Mutating a minibinder against an EthD domain protein

The starting design was a minibinder of 79 residues, modelled against an EthD domain-containing protein from leotiomyceta.

Target sequence: MPSYVTVVYPQGAKFNKDYYKSTHMPLVEAKWKQYGLKSWKVLYLPDDAPYTVEAILEFDNIGEFQTAASSPEAKEVLGDIENFSDKQPVIIAGDVAYSG

Starting design: SLNDNHIVFRGGHPAYFKLYMALYVAKRQMPPDAFERLFREGEEFIAALKAAAPGLSNKEIFDRAEKMRDKIAEIARRQ

Structures and outcomes were all computed rather than measured, with each effect resting on how a predicted interface was rated.

The binder's first strand paired with a target strand, I7 and F9 making backbone hydrogen bonds to target A93 and I91. On the binder's first helix, P14 and F17 met target L78, with F17 also reaching F65, A69 and I91. Binder K18 and M21 lay against target S70, while M21, Y24, V25 and R28 surrounded target Q66. From the third helix, N58 hydrogen-bonded to target E82, F62 rested on target K75 and G79, and D63 formed a salt bridge with K75.

Each step mutated the binder and was compared with the reference, the best design up to that point.

Step 1 made G11->S and M21->H, and predicted affinity was lower. G11 had sat in a loop grazing target Q88 and P89, and M21 had covered target Q66, A69 and S70. The variant could not be placed reliably. Losing glycine's backbone freedom or methionine's flexible nonpolar chain could each have been responsible.

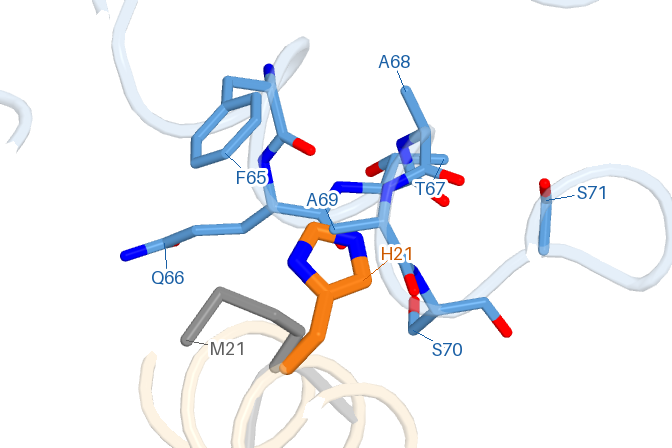
M21->H laid onto the earlier pose near target Q66, A69 and S70, with the old side chain gray, the new one orange and target residues blue. These views use one predicted model apiece and draw its polar contacts as dashes; only those that persist from model to model count as bonds in the text.

In step 2, introducing P14->E decreased the computed affinity. P14 had rested against target L78, and with glutamate the binding mode became uncertain. A charge probably suited that nonpolar neighbor poorly.

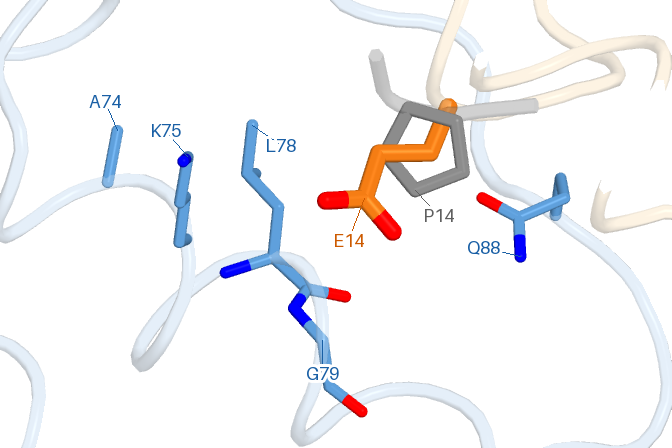
P14->E with target K75, L78 and Q88.

In step 3, the binder bearing F62->D and D63->L was predicted to stick about as well as the reference. Neither new residue kept a consistent contact, so both the ring against target K75 and G79 and the salt bridge to K75 were gone. The contacts did not explain why this cost so little. The pair was not kept.

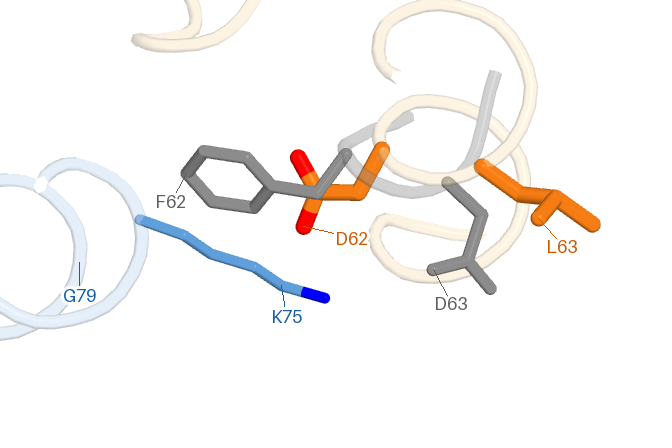
F62->D and D63->L with target K75 and G79.

With R28->E and F62->D in the sequence at step 4, expected affinity was lower. R28 had hydrogen-bonded to target Q66 and F62 had covered K75 and G79, but the variant had no dependable placement. Since D62 had been tolerated in step 3, suspicion fell on the charge reversal at 28, although D62 now also had an acidic neighbor in D63.

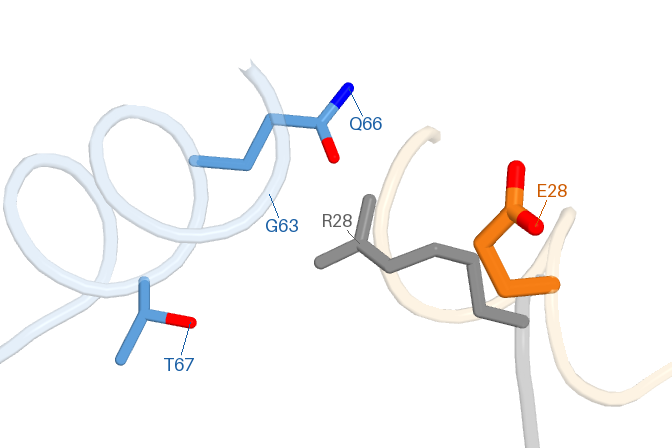
R28->E with target G63, Q66 and T67.

Step 5 introduced Y24->P and E66->P, which reduced predicted affinity. Binder Y24 had leaned on target Q66, while binder E66 only brushed target P72. No reliable complex emerged. Proline lacks the backbone NH that a helix needs, so either mutation may have distorted its helix.

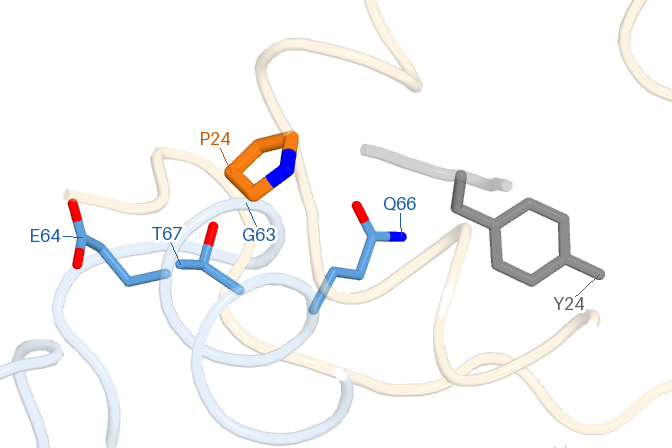
Y24->P laid onto the earlier pose near target G63, Q66 and T67.

The step 6 binder, bearing F9->M and F17->Q, was predicted to stick less well than the reference. Both phenylalanines had pressed on target I91, and F17 also on F65, A69 and L78. The model could not settle on a pose. Stripping the rings from this hydrophobic patch was a plausible cause, though their shares could not be separated.

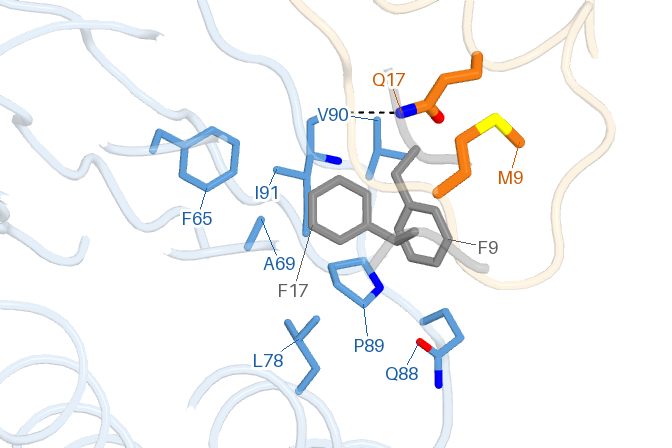
F9->M and F17->Q with target F65, A69, L78 and I91.

Once R28->Q and N58->W were in place at step 7, computed affinity was essentially unchanged. The hydrogen bonds from these positions to target Q66 and E82 disappeared, as did the contact of binder F17 with target L78. Q28 found no lasting partner, while W58 settled against target G79. The new ring may have offset the losses. The reference stayed.

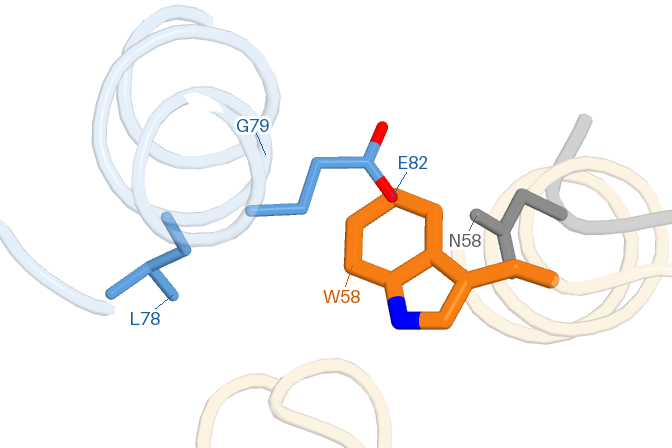
N58->W with target L78, G79 and E82.

Introducing D4->P and H6->Y in step 8 increased predicted affinity. P4 only skimmed target I62 and Q66, as D4 had. Y6 extended the histidine's faint contact with target A93 to I62 and G94, and elsewhere binder F62 gained a contact with target L78. Such light contacts hardly explained the gain. Proline may have stiffened the loop and tyrosine may have favored the strand, but neither was tested alone. Both were carried forward in the new reference.

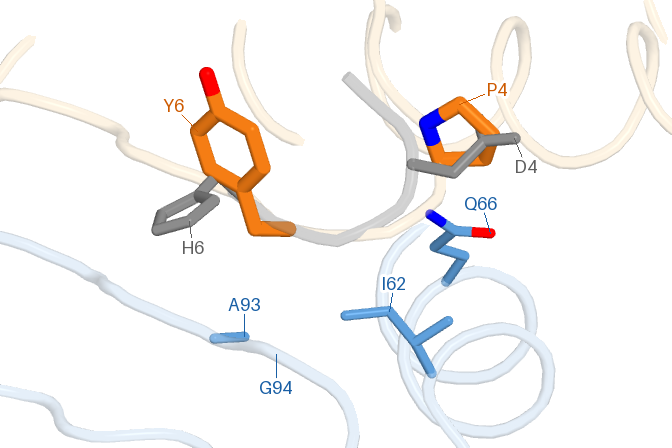
D4->P and H6->Y with target I62, Q66, A93 and G94.

In step 9, the binder with P4->I and F62->I was predicted to stick far worse than the reference. P4 had been marginal to the interface, whereas F62 had spanned target K75, L78 and G79. The variant's position on the target was unresolved. A freer loop, a branched side chain in place of the flat ring, or both might have been the cause.

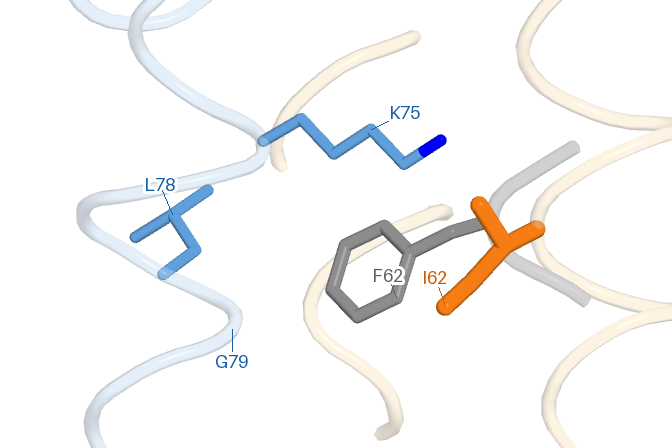
F62->I with target K75, L78 and G79.

With R69->N at step 10, expected affinity stayed about the same. R69 had just reached target S70, and asparagine hydrogen-bonded to that residue's backbone. Binder K18 also gained a bond to the S70 backbone and a contact with target K75. These additions brought no evident benefit, perhaps because exposed hydrogen bonds compete with water, and R69 was retained.

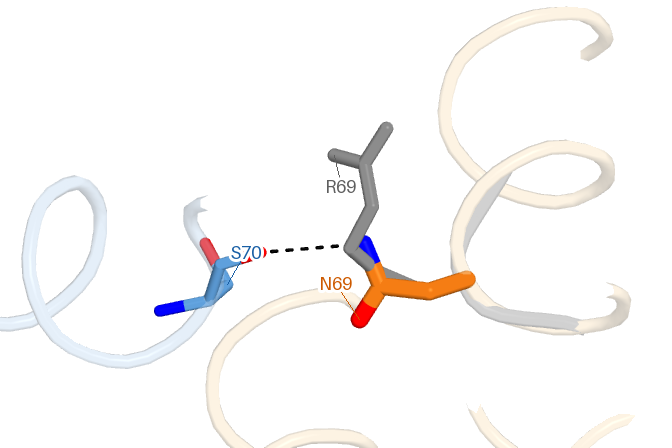
R69->N with target S70.

Step 11 introduced M21->Y and F62->E, and computed affinity fell sharply. M21 had fitted against target Q66, A69 and S70, and F62 against K75, L78 and G79. No trustworthy pose remained. A rigid ring may have crowded the first site while a charge replaced nonpolar surface at the second.

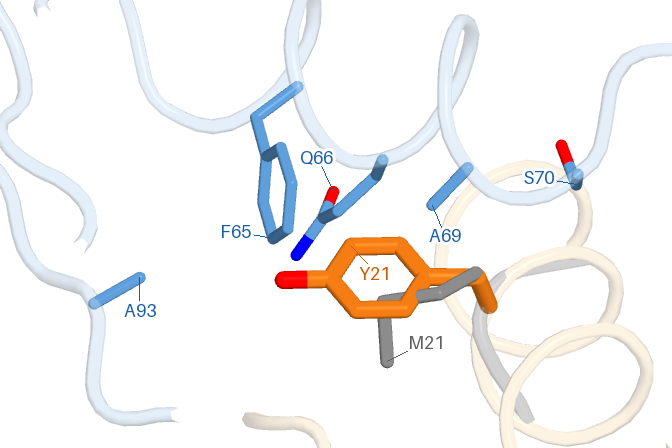
M21->Y laid onto the earlier pose near target Q66, A69 and S70.

The binder bearing E66->G and R69->K in step 12 was predicted to stick worse than the reference. Binder position 66 lost its slight contact with target P72, and K69 only grazed target S70 and P72. So little changed at the interface that glycine's tendency to loosen a helix seemed a likelier explanation, though it was not isolated.

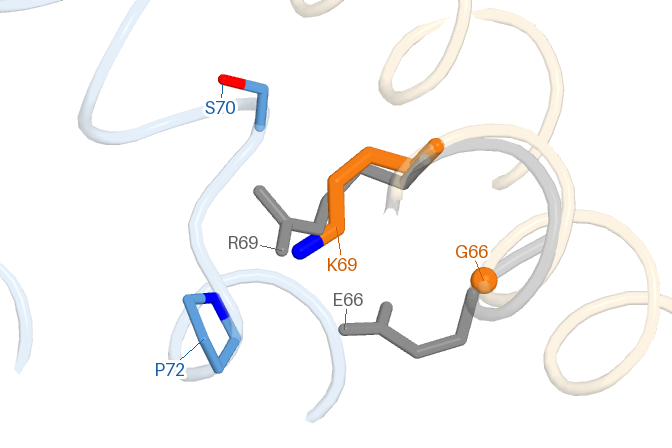
E66->G and R69->K with target S70 and P72.

Once G11->A was made in step 13, predicted affinity was lower. In the reference, G11 formed a backbone hydrogen bond with target P89, while alanine held no regular contact. The loop may have needed a conformation that glycine adopts most easily, which would also fit the serine result in step 1.

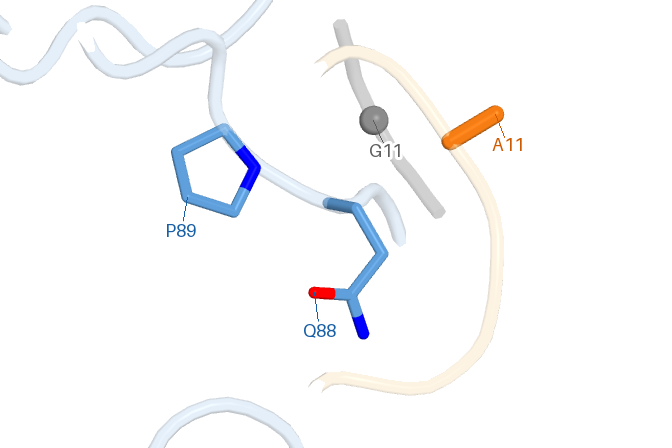
G11->A with target Q88 and P89.

Introducing F17->H and M21->F in step 14 greatly decreased the modelled affinity. F17 had contacted target F65, A69, L78 and I91, with M21 beside it on Q66, A69 and S70. The variant could not be positioned with confidence. Every polar replacement at 17 and every ring at 21 had now accompanied a loss, suggesting a close nonpolar fit, but each had come with a second mutation.

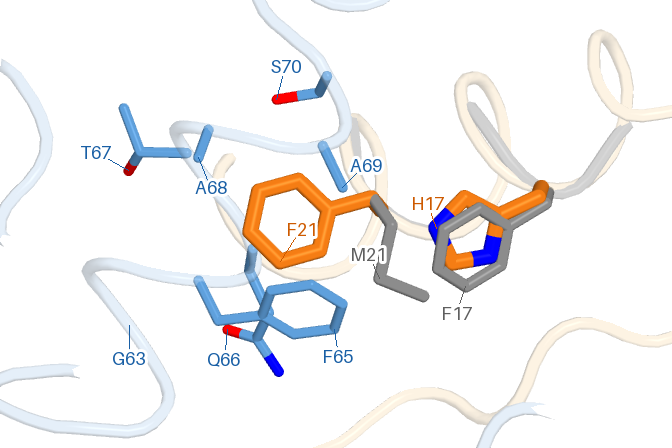
F17->H and M21->F laid onto the earlier pose near target F65, Q66, A69 and S70.

In step 15, the binder bearing V25->T was predicted to stick less well than the reference. Valine had sat firmly against target Q66, whereas threonine made only glancing contact with Q66, T67 and S70. The two are similar in shape, so trading a methyl for a hydroxyl probably removed useful nonpolar contact.

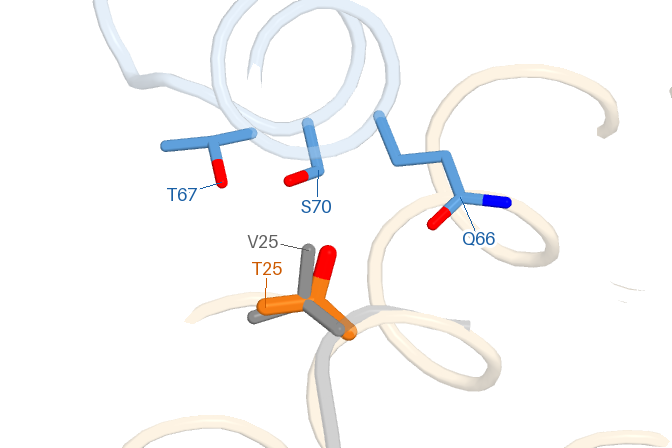
V25->T with target Q66, T67 and S70.

With F62->E alone at step 16, expected affinity was lower. The ring had covered target K75, L78 and G79, and without it the pose was uncertain. The larger drop in step 11 suggested that M21->Y had done additional harm. Lost packing might have mattered here, but the contacts did not explain why aspartate had been tolerated in step 3, alongside D63->L and on an earlier reference.

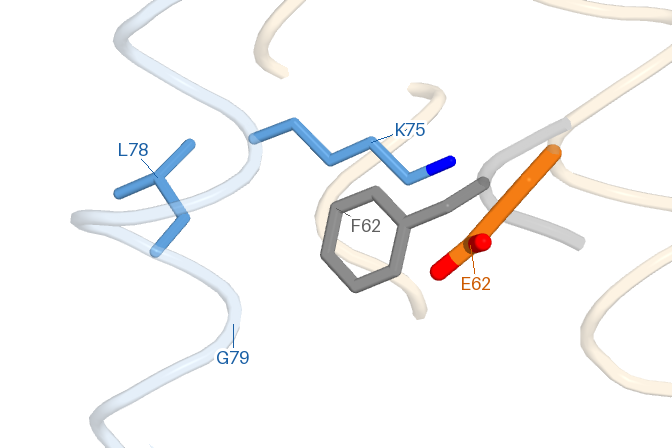
F62->E with target K75, L78 and G79.

Introducing K18->W in step 17 greatly increased predicted affinity. Lysine had lain against target S70 and hydrogen-bonded to the S71 backbone. Tryptophan bonded to the backbone of both and spread across S70, K75 and L78. Elsewhere, binder P14 gained a contact with target I81, and binder E66 came against target K75 and formed a salt bridge. The indole likely suited this site by offering a broad nonpolar face together with a hydrogen-bond donor, and removing a positive charge near K75 may have helped. The mutation was kept.

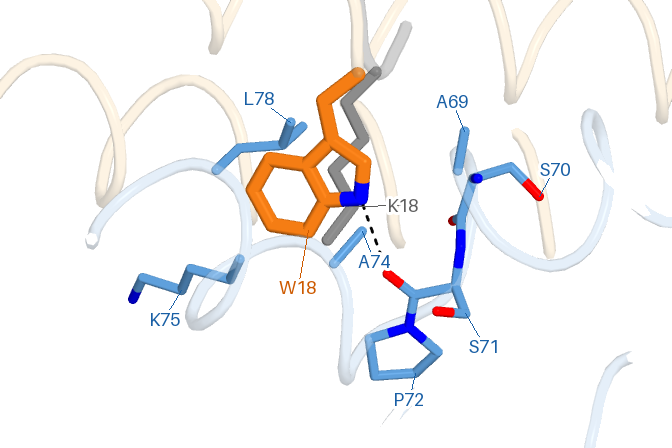
K18->W with target S70, S71, K75 and L78.

The best design overall carried D4->P, H6->Y and K18->W. It was predicted to bind far better than the start, with a confidently modelled interface.

Final design: SLNPNYIVFRGGHPAYFWLYMALYVAKRQMPPDAFERLFREGEEFIAALKAAAPGLSNKEIFDRAEKMRDKIAEIARRQ

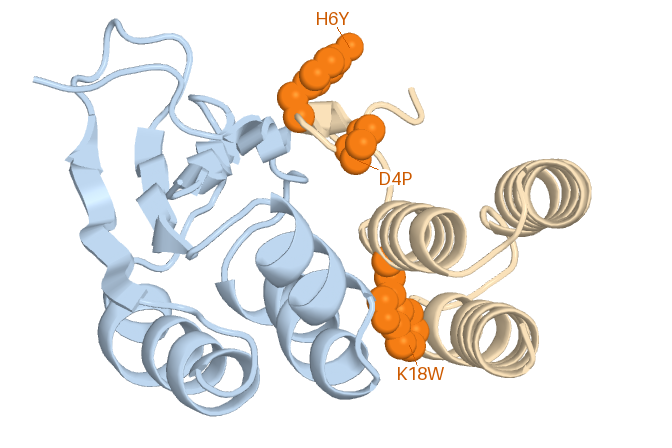
The whole final complex, with the target pale blue, the binder pale orange and the side chains that differ from the start as orange spheres.

For this target, the predictions favored a binder strand paired with target I91 and A93 through I7 and F9, followed by glycine at 11. They favored nonpolar side chains along the first helix: proline at 14, phenylalanine at 17 over the target's F65, A69, L78 and I91 patch, and flexible methionine at 21 with valine at 25 against target Q66. The clearest single gain came from tryptophan at 18, against target S70, K75 and L78. Proline at 4 and tyrosine at 6 were favored as a pair. On the third helix, the best model placed F62 and the acidic D63 and E66 around target K75, though F62 and D63 were not always required. Exchanging hydrogen bonds at 28, 58 and 69 could leave predicted affinity little changed. The predictions argued against glutamate at 14 or 62 and threonine at 25 and, less firmly because the mutations came in pairs, against polar residues at 17, rings at 21, an acid at 28, and proline or glycine in the middle of a helix.